# Improving an antibody against a polyketide cyclase, one candidate at a time

The target is a polyketide cyclase from the Bacteroidota/Chlorobiota group; the sequence shown may be one domain of it.

Target sequence: MNKSIKTEIIINASKEKVWNILTDFHNYPTWNPFIISIEGKLGKGEKLRNTLLSAGKKFVFKPAILSVVSYQYFDWLGRLFIPGIFDGHNSFEIDELSSYQVRLLHSEHFSGILSTYILKKIGNDTRNNFVSMNQAVKALAENKN

Starting antibody, heavy and light variable domains, each numbered sequentially from its first residue: VH: DVQLQESGPSLVKPSQTLSLTCSVTGDDVNNVFLSWIRKFPGNRLEYMGYVYGDILEIYNPSLKSRISITRDTSKNQYYLDLNSVTTEDTATYYCANMDTGYWGQGTLVTVSA VL: DIVLTQSPATLSVTPGNSVSLSCRASQSVGSFLHWYQQKSHESPRLLIKAASTRASGIPSRFSGSGSGTDFTLSINSVETEDFGMYFCQQVGSVLPTFGGGTKLEIK

This is the structural model for those sequences.
């Protein structure tokens, strides 16, 4: 089974605007249909508390940020349980195509001994949630309001 | 901190269903990696099954036709049902949080006529 | 099922001395092995998680080592409060399993 979800979207906005939307964790509840809150700070080693909404249900996980490259990339490693049971490496990459257009790559690789069992239950919903979040970022970034 | 406490009958007759409750305080039951584990006379431990929200529901194959683990989110409780018990099901039953390694106090259940 | 074999079954020690308890797995569990202590009339208490990480509040005289199939719990300078049962548990497979235990008793 493929243990990766890879999505991308073209956004007609500057990399700075897309970056600011993605990294303004305090505002996630106002726009993000999937990650409805993030508590914590952007920084290598910082621990976050993320609340997800999927299929009408809330889930909490507590990832650690692995790296931050301003206006280009950040990622985190989330786990539901002790390490090695169900781990998710989530990344956001902004590929600048021009000063007014970027490609946002939003990916996650899952690992751990229960990953096959858990992905069988939530894999399709998770992919759909990534697509919905990507569309919300695009809508917000391209809106002049 | 998450706290766990087992409750239920101490005596069950053979062929009946053993029903136990695990009361959870300190977090929502849906966020607790809940396990049922039993200890037989003679100190043998057996992992009966575990659940996490709607994502995980794993039972020991030796028990799979007799066991269910359910929950009531309004009461913040998990339940163990073990059908068709025999005297070999006599044990101390624990609920445990697999993520933290915390176990409840345990409850001794004797199966006898 | 992954079978965990603990040895010895009983270990007698004079307080102040050091001991090592063995746990062997029938197949590799990586580092996904926990150690528990259980005293009479008490619930198991997590000592070591993931082979070598002490659980919160556990004295430094307890340490764990090993990976794959061979694991060791070490207790330096055993204290009278340390006597009781010790269990290993693997969480490296879908169904966790326990070892048969080692009884640590006063010599």

All structures and binding outcomes described here are computed predictions, not laboratory measurements.

## Light Ser93 to Thr

Light Ser93 sits in CDR-L3, the third binding loop of the light chain, where it only grazes the target's Ile113. The swap to Thr keeps the hydroxyl and adds a methyl group.

The swap is predicted to leave the antibody's hold on the target tighter than in the starting design, so Thr93 is carried forward into the working design.

Thr93 still only grazes Ile113. Elsewhere, heavy Phe33 gains packing on the target's Leu80, while heavy Tyr50 loses its packing on Leu114 and light Phe32 loses Pro83. The extra methyl may suit the greasy surroundings slightly better, but these contacts don't really explain the gain.

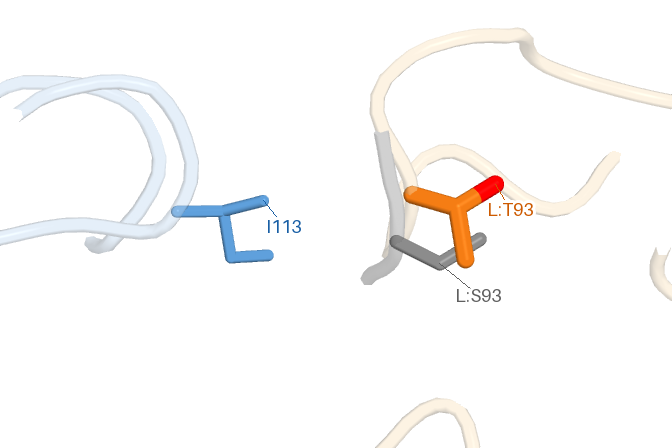
Light Ser93 to Thr beside target Ile113, with the old side chain in gray, the new one in orange and the target in blue. Dashes in these pictures mark polar contacts in a single prediction; some don't hold up in repeat predictions, and the text doesn't count them.

## Heavy Asn31 to Arg

Heavy Asn31 lies in CDR-H1. Its side chain hydrogen-bonds to the backbone of the target's Val60 and also packs against that residue. The swap replaces a small, neutral, polar side chain with a long, positively charged one.

The predicted interaction loses a great deal of strength against the working design, which stays as it was.

The model gives no reliable placement for Arg31, so its new contacts can't be read. A likely reason is charge: this part of the target carries several lysines, and another positive group would tend to be repelled.

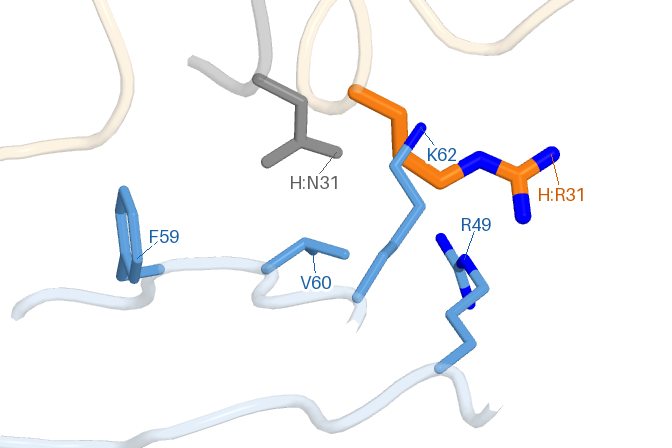
Heavy Asn31 to Arg, shown with target Arg49, Phe59, Val60 and Lys62.

## Heavy Phe33 to Leu, heavy Asp99 to Phe, light Gly92 to Met

Three swaps arrive together. Heavy Phe33, in CDR-H1, packs on the target's Leu80. Heavy Asp99, in CDR-H3, uses its side chain to hydrogen-bond to the backbone of Phe81. Light Gly92, in CDR-L3, lightly touches Ile113.

This candidate should bind the target far less tightly than the working design, according to the prediction, and it is not carried forward.

None of the three new side chains has a dependable modelled position. Phe99 cannot form the hydrogen bond that Asp99 made, but with three changes at once, neither that loss nor any single swap can be held responsible.

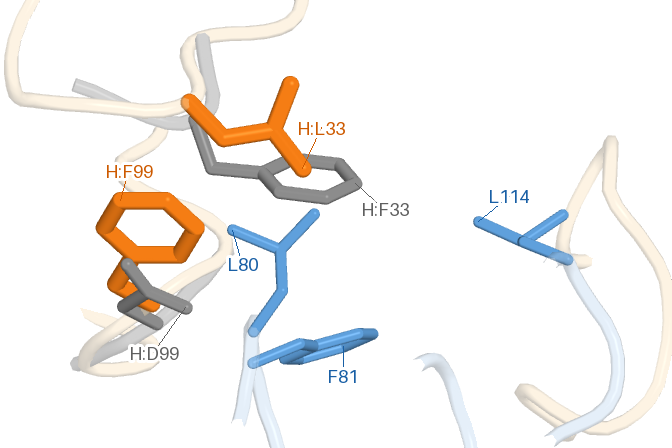
Heavy Asp99 to Phe and heavy Phe33 to Leu, laid onto the earlier design's pose, with target Leu80, Phe81 and Leu114.

## Heavy Tyr50 to Asp

Heavy Tyr50, in CDR-H2, makes only slight contact with the target's Leu114. The swap trades a large aromatic ring for a short, negatively charged side chain.

Bottom line on Tyr50 to Asp: poorer predicted binding, by a plain margin. The working design keeps Tyr50.

Asp50 has no reliable modelled contacts. Since Leu114 is greasy, a charged group facing it is probably a poor match, and even Tyr50's light touch may be worth keeping.

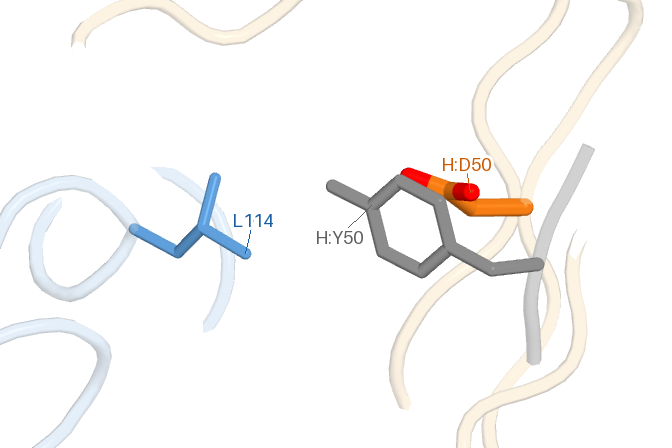
Heavy Tyr50 to Asp near target Leu114.

## Light Val94 to Trp

Light Val94, in CDR-L3, packs on the target's Leu114. The swap keeps a mostly greasy character but makes the side chain much larger.

It is predicted to leave the antibody's hold on the target much looser than in the working design, so Val94 stays.

The model cannot place Trp94 with confidence. The likeliest explanation is size: a side chain this bulky may not fit where the compact Val does.

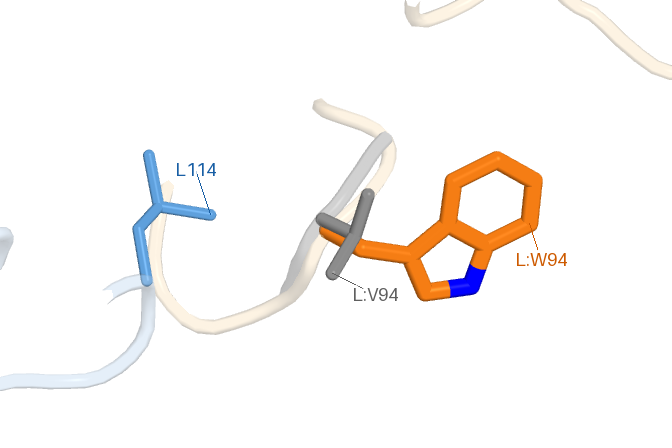
Light Val94 to Trp, laid onto the earlier design's pose, with target Leu114.

## Heavy Gly53 to Leu, heavy Asp54 to Trp

Both swaps fall in CDR-H2. Heavy Gly53 has no steady contact with the target. Heavy Asp54 packs on the target's Lys57 and forms a salt bridge with it.

The interaction made by this candidate is predicted to gain strength over the working design. Leu53 and Trp54 are both carried forward.

Leu53 now packs on the target's Phe59, and Trp54 packs on both Lys57 and Phe59. Heavy Ile55 gains Ile118. In exchange, the salt bridge goes, as do heavy Tyr52's hydrogen bond to the backbone of Val60, heavy Leu56's packing on Leu114 and the hydrogen bond from heavy Glu57's backbone to Tyr117. The new greasy and aromatic contact with Phe59 plausibly outweighs these losses, though the two swaps' shares can't be separated.

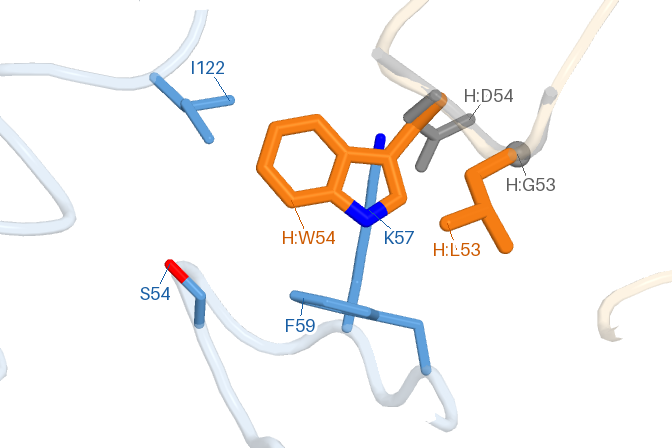
Heavy Asp54 to Trp and heavy Gly53 to Leu, with target Ser54, Lys57, Phe59 and Ile122.

## Heavy Asp99 to Tyr

Here heavy Asp99, still hydrogen-bonding through its side chain to the backbone of the target's Phe81, is swapped alone. Tyr brings a broad aromatic ring in place of a small charged group.

This candidate should bind the target about as well as the working design, by prediction. It is not carried forward, and Asp99 remains.

Tyr99 packs on the target's Phe81, Ile82 and Ile85, and heavy Tyr52 gains packing on Phe81. Meanwhile Asp99's hydrogen bond disappears, heavy Phe33 loses Leu80, heavy Met98 loses Phe81 and light His34 loses Ile82. Gains and losses may simply offset each other.

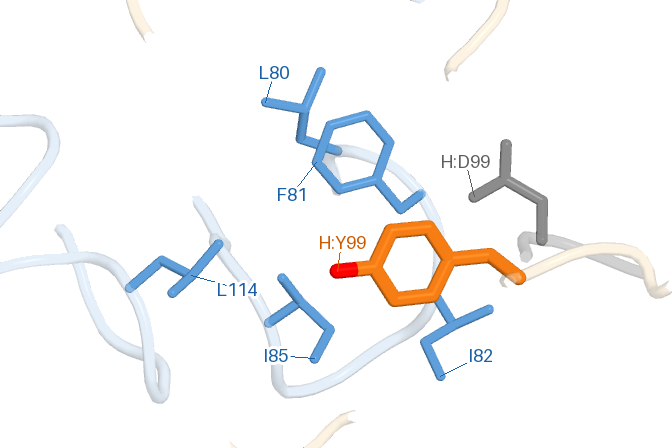
Heavy Asp99 to Tyr, with target Leu80, Phe81, Ile82, Ile85 and Leu114.

## Heavy Leu56 to Ile, heavy Asp99 to Tyr, light Leu95 to His

Tyr99 returns with two companions. Heavy Leu56, in CDR-H2, packs on the target's Tyr117 and Ile118. Heavy Asp99 makes its hydrogen bond to the backbone of Phe81. Light Leu95, in CDR-L3, has no steady target contact.

Bottom line on this trio: improved predicted binding. All three swaps join the working design.

Ile56 packs on Phe81 and Ile118, while Tyr99 settles on Phe81, Ile82 and Ile85 as before. His95 still has no steady contact. Heavy Glu57's backbone regains its hydrogen bond to Tyr117, but heavy Asn31, Phe33 and Ile55 each lose a contact. Tyr99 alone came out about even, so the gain probably depends on its companions or on the combination; the contacts don't settle which.

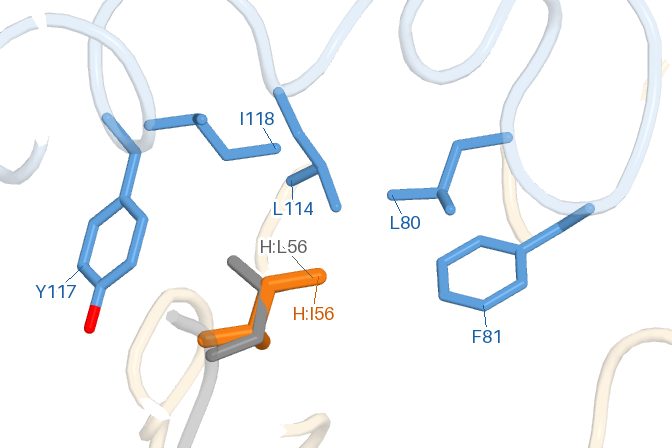
Heavy Leu56 to Ile, with target Leu80, Phe81, Leu114, Tyr117 and Ile118.

## Heavy Tyr50 to Leu, heavy Trp54 to Tyr, heavy Ile58 to Leu

All three positions are in CDR-H2. Heavy Tyr50 grazes the target's Leu114, heavy Trp54 packs on Lys57, Phe59 and Ile122, and heavy Ile58 packs on Tyr117.

Together, the swaps are predicted to leave the antibody's hold on the target far looser than in the working design, which is unchanged.

Leu50 has no steady contact, and Leu58 still packs on Tyr117. Tyr54 gains a hydrogen bond to the target's Ser54 and keeps Lys57 and Ile122, but loses Phe59. The smaller aromatic surface at 54 may contribute, though the trio leaves the blame shared.

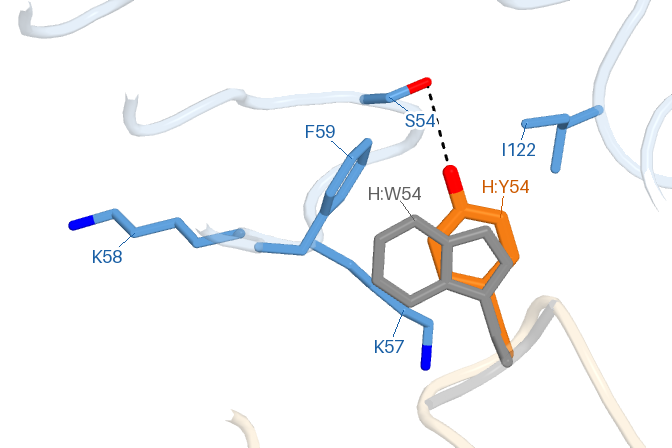
Heavy Trp54 to Tyr, with target Ser54, Lys57, Lys58, Phe59 and Ile122.

## Heavy Tyr52 to Met, light Phe32 to Trp

Heavy Tyr52, in CDR-H2, packs on the target's Phe59, Leu80 and Phe81. Light Phe32, in CDR-L1, packs on Ile82, Pro83, Gly84, Ile85 and Ile113.

The predicted interaction loses much of its strength against the working design, and neither swap is kept.

Trp32 retains all five of Phe32's contacts. Met52 holds Phe81 and adds Ile118, but gives up Phe59 and Leu80. The whole modelled pose also shifts, and heavy Glu57's backbone loses its hydrogen bond to Tyr117. Losing the aromatic ring at 52 may matter, but the pair doesn't isolate it.

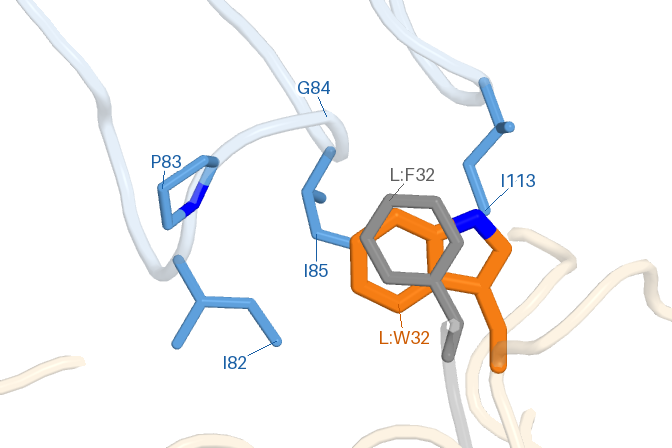
Light Phe32 to Trp, with target Ile82, Pro83, Gly84, Ile85 and Ile113.

## Heavy Tyr52 to Asp, heavy Tyr99 to Ala

Two aromatic residues are swapped at once. Heavy Tyr52 packs on the target's Phe59, Leu80 and Phe81; heavy Tyr99 packs on Phe81, Ile82 and Ile85.

This candidate should bind the target far less tightly than the working design, the prediction says, so both tyrosines stay.

Neither Asp52 nor Ala99 can be placed reliably. Both swaps strip away aromatic surface that met greasy target residues, which probably accounts for some of the loss, in unknown proportions.

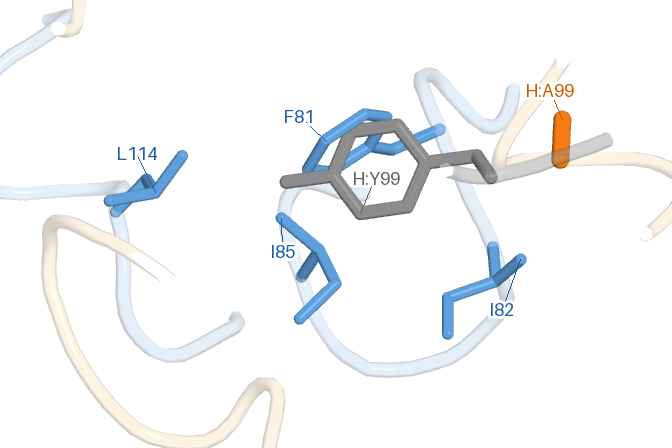
Heavy Tyr99 to Ala, with target Phe81, Ile82, Ile85 and Leu114.

## Heavy Phe33 to Val, light Val91 to Ile

Heavy Phe33, in CDR-H1, packs on the target's Phe81. Light Val91, in CDR-L3, lightly touches Ile85 and Ile113. One swap shrinks a greasy side chain; the other lengthens one slightly.

Bottom line on this pair: improved predicted binding. Val33 and Ile91 enter the working design.

Val33 still packs on Phe81, and Ile91 adds a faint touch on Ile82 to the two it inherits. Both positions stay greasy, which suits these neighbors, but such small contact changes don't explain the improvement or divide it between the swaps.

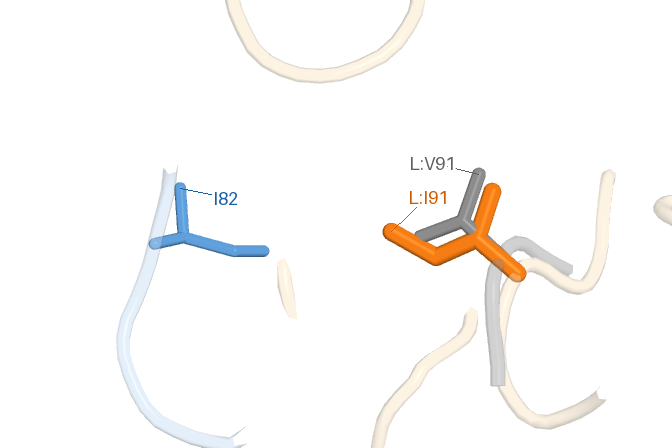
Light Val91 to Ile near target Ile82.

## Heavy Ile56 to Met, light Gly92 to Met

Heavy Ile56, in CDR-H2, packs on the target's Phe81 and Ile118. Light Gly92, in CDR-L3, only skims Ile113. Both become long, flexible Met.

The pair is predicted to leave the antibody's hold on the target much looser than in the working design, and it is left behind.

Met56 reaches Phe81, Leu114, Tyr117 and Ile118, and Met92 packs on Ile113. Yet heavy Glu57's backbone loses its hydrogen bond to Tyr117, and light Val94 loses Leu114. The larger side chains may crowd their neighbors, so gaining contacts at the swapped positions is no guarantee of a better fit.

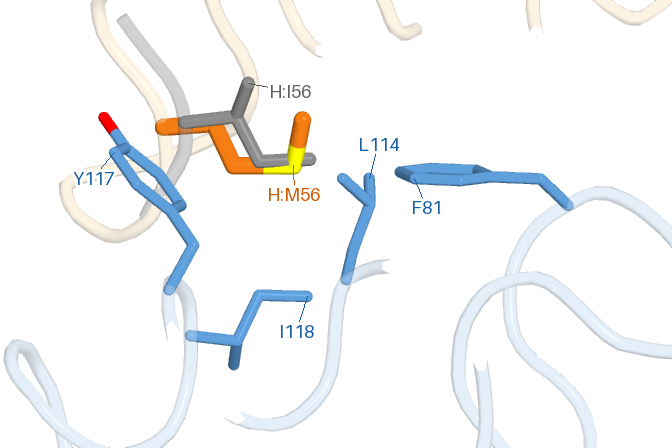
Heavy Ile56 to Met, with target Phe81, Leu114, Tyr117 and Ile118.

## Heavy Tyr52 to Phe, heavy Tyr99 to Glu, light Thr93 to Ser

Heavy Tyr52 packs on the target's Leu80 and Phe81, heavy Tyr99 on Phe81, Ile82 and Ile85, and light Thr93 grazes Ile113.

The predicted interaction loses a great deal of strength against the working design, which again stays put.

Phe52 packs on Leu80 and Ile118, Glu99 keeps only Phe81, and Ser93 brushes Ile113 and Leu114. The pose shifts: heavy Asp27 gains a salt bridge with the target's Lys62, but heavy Ile56 loses Phe81 and heavy Glu57's backbone loses Tyr117. Glu99's reduced greasy contact may hurt. Charge alone is not a sufficient explanation, since Asp99 was about as good as Tyr99 earlier.

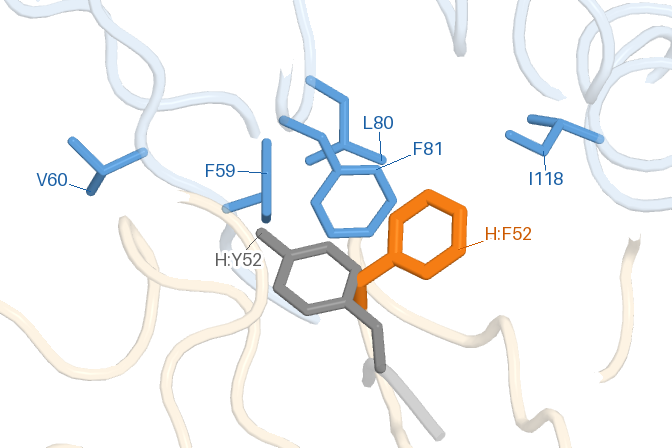
Heavy Tyr52 to Phe, with target Phe59, Val60, Leu80, Phe81 and Ile118.

## The best design

The best design overall is the working design with heavy Val33, Leu53, Trp54, Ile56 and Tyr99, and light Ile91, Thr93 and His95. It is predicted to bind far more tightly than the starting antibody.

Final antibody, heavy and light variable domains: VH: DVQLQESGPSLVKPSQTLSLTCSVTGDDVNNVVLSWIRKFPGNRLEYMGYVYLWIIEIYNPSLKSRISITRDTSKNQYYLDLNSVTTEDTATYYCANMYTGYWGQGTLVTVSA VL: DIVLTQSPATLSVTPGNSVSLSCRASQSVGSFLHWYQQKSHESPRLLIKAASTRASGIPSRFSGSGSGTDFTLSINSVETEDFGMYFCQQIGTVHPTFGGGTKLEIK

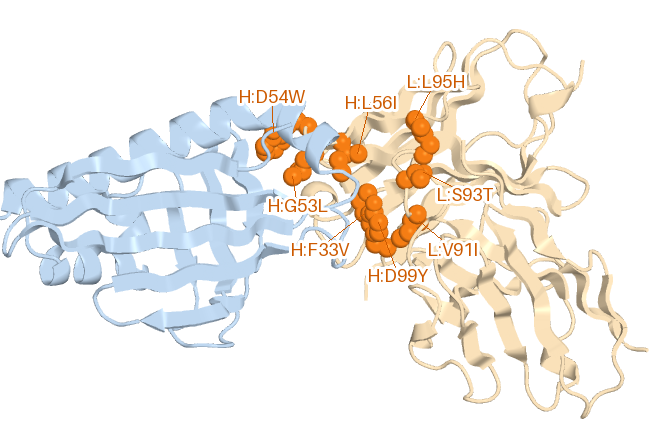
The whole final complex, with the target in pale blue, the antibody in pale orange and the side chains that differ from the start as orange spheres.

## What this target wants from a binder

The predictions favor a greasy, partly aromatic surface, centered on CDR-H2. Heavy Leu53, Trp54 and Ile55 cover the target's Phe59 and Lys57, with Ile55 also reaching Ile118. Heavy Ile56 bridges Phe81 and Ile118, and Ile58 packs on Tyr117, which also receives a hydrogen bond from Glu57's backbone. Tyr is the favored choice at heavy 52: Met, Asp and Phe all accompanied large predicted losses, though never alone.

Around that core, heavy 33 favors a greasy residue, with Val in the best design. Heavy Tyr99 covers Phe81, Ile82 and Ile85; Asp did about as well in an earlier setting, while Phe, Ala and Glu appeared only in poorer combinations. On the light chain, Phe32 packs on the loop around Ile82 to Ile85 and on Ile113, and compact Val94 meets Leu114.

The clearest warnings come from swaps tested alone: avoid Arg at heavy 31, Asp at heavy 50 and Trp at light 94. Met at light 92 looks risky, but it was only ever tried in company.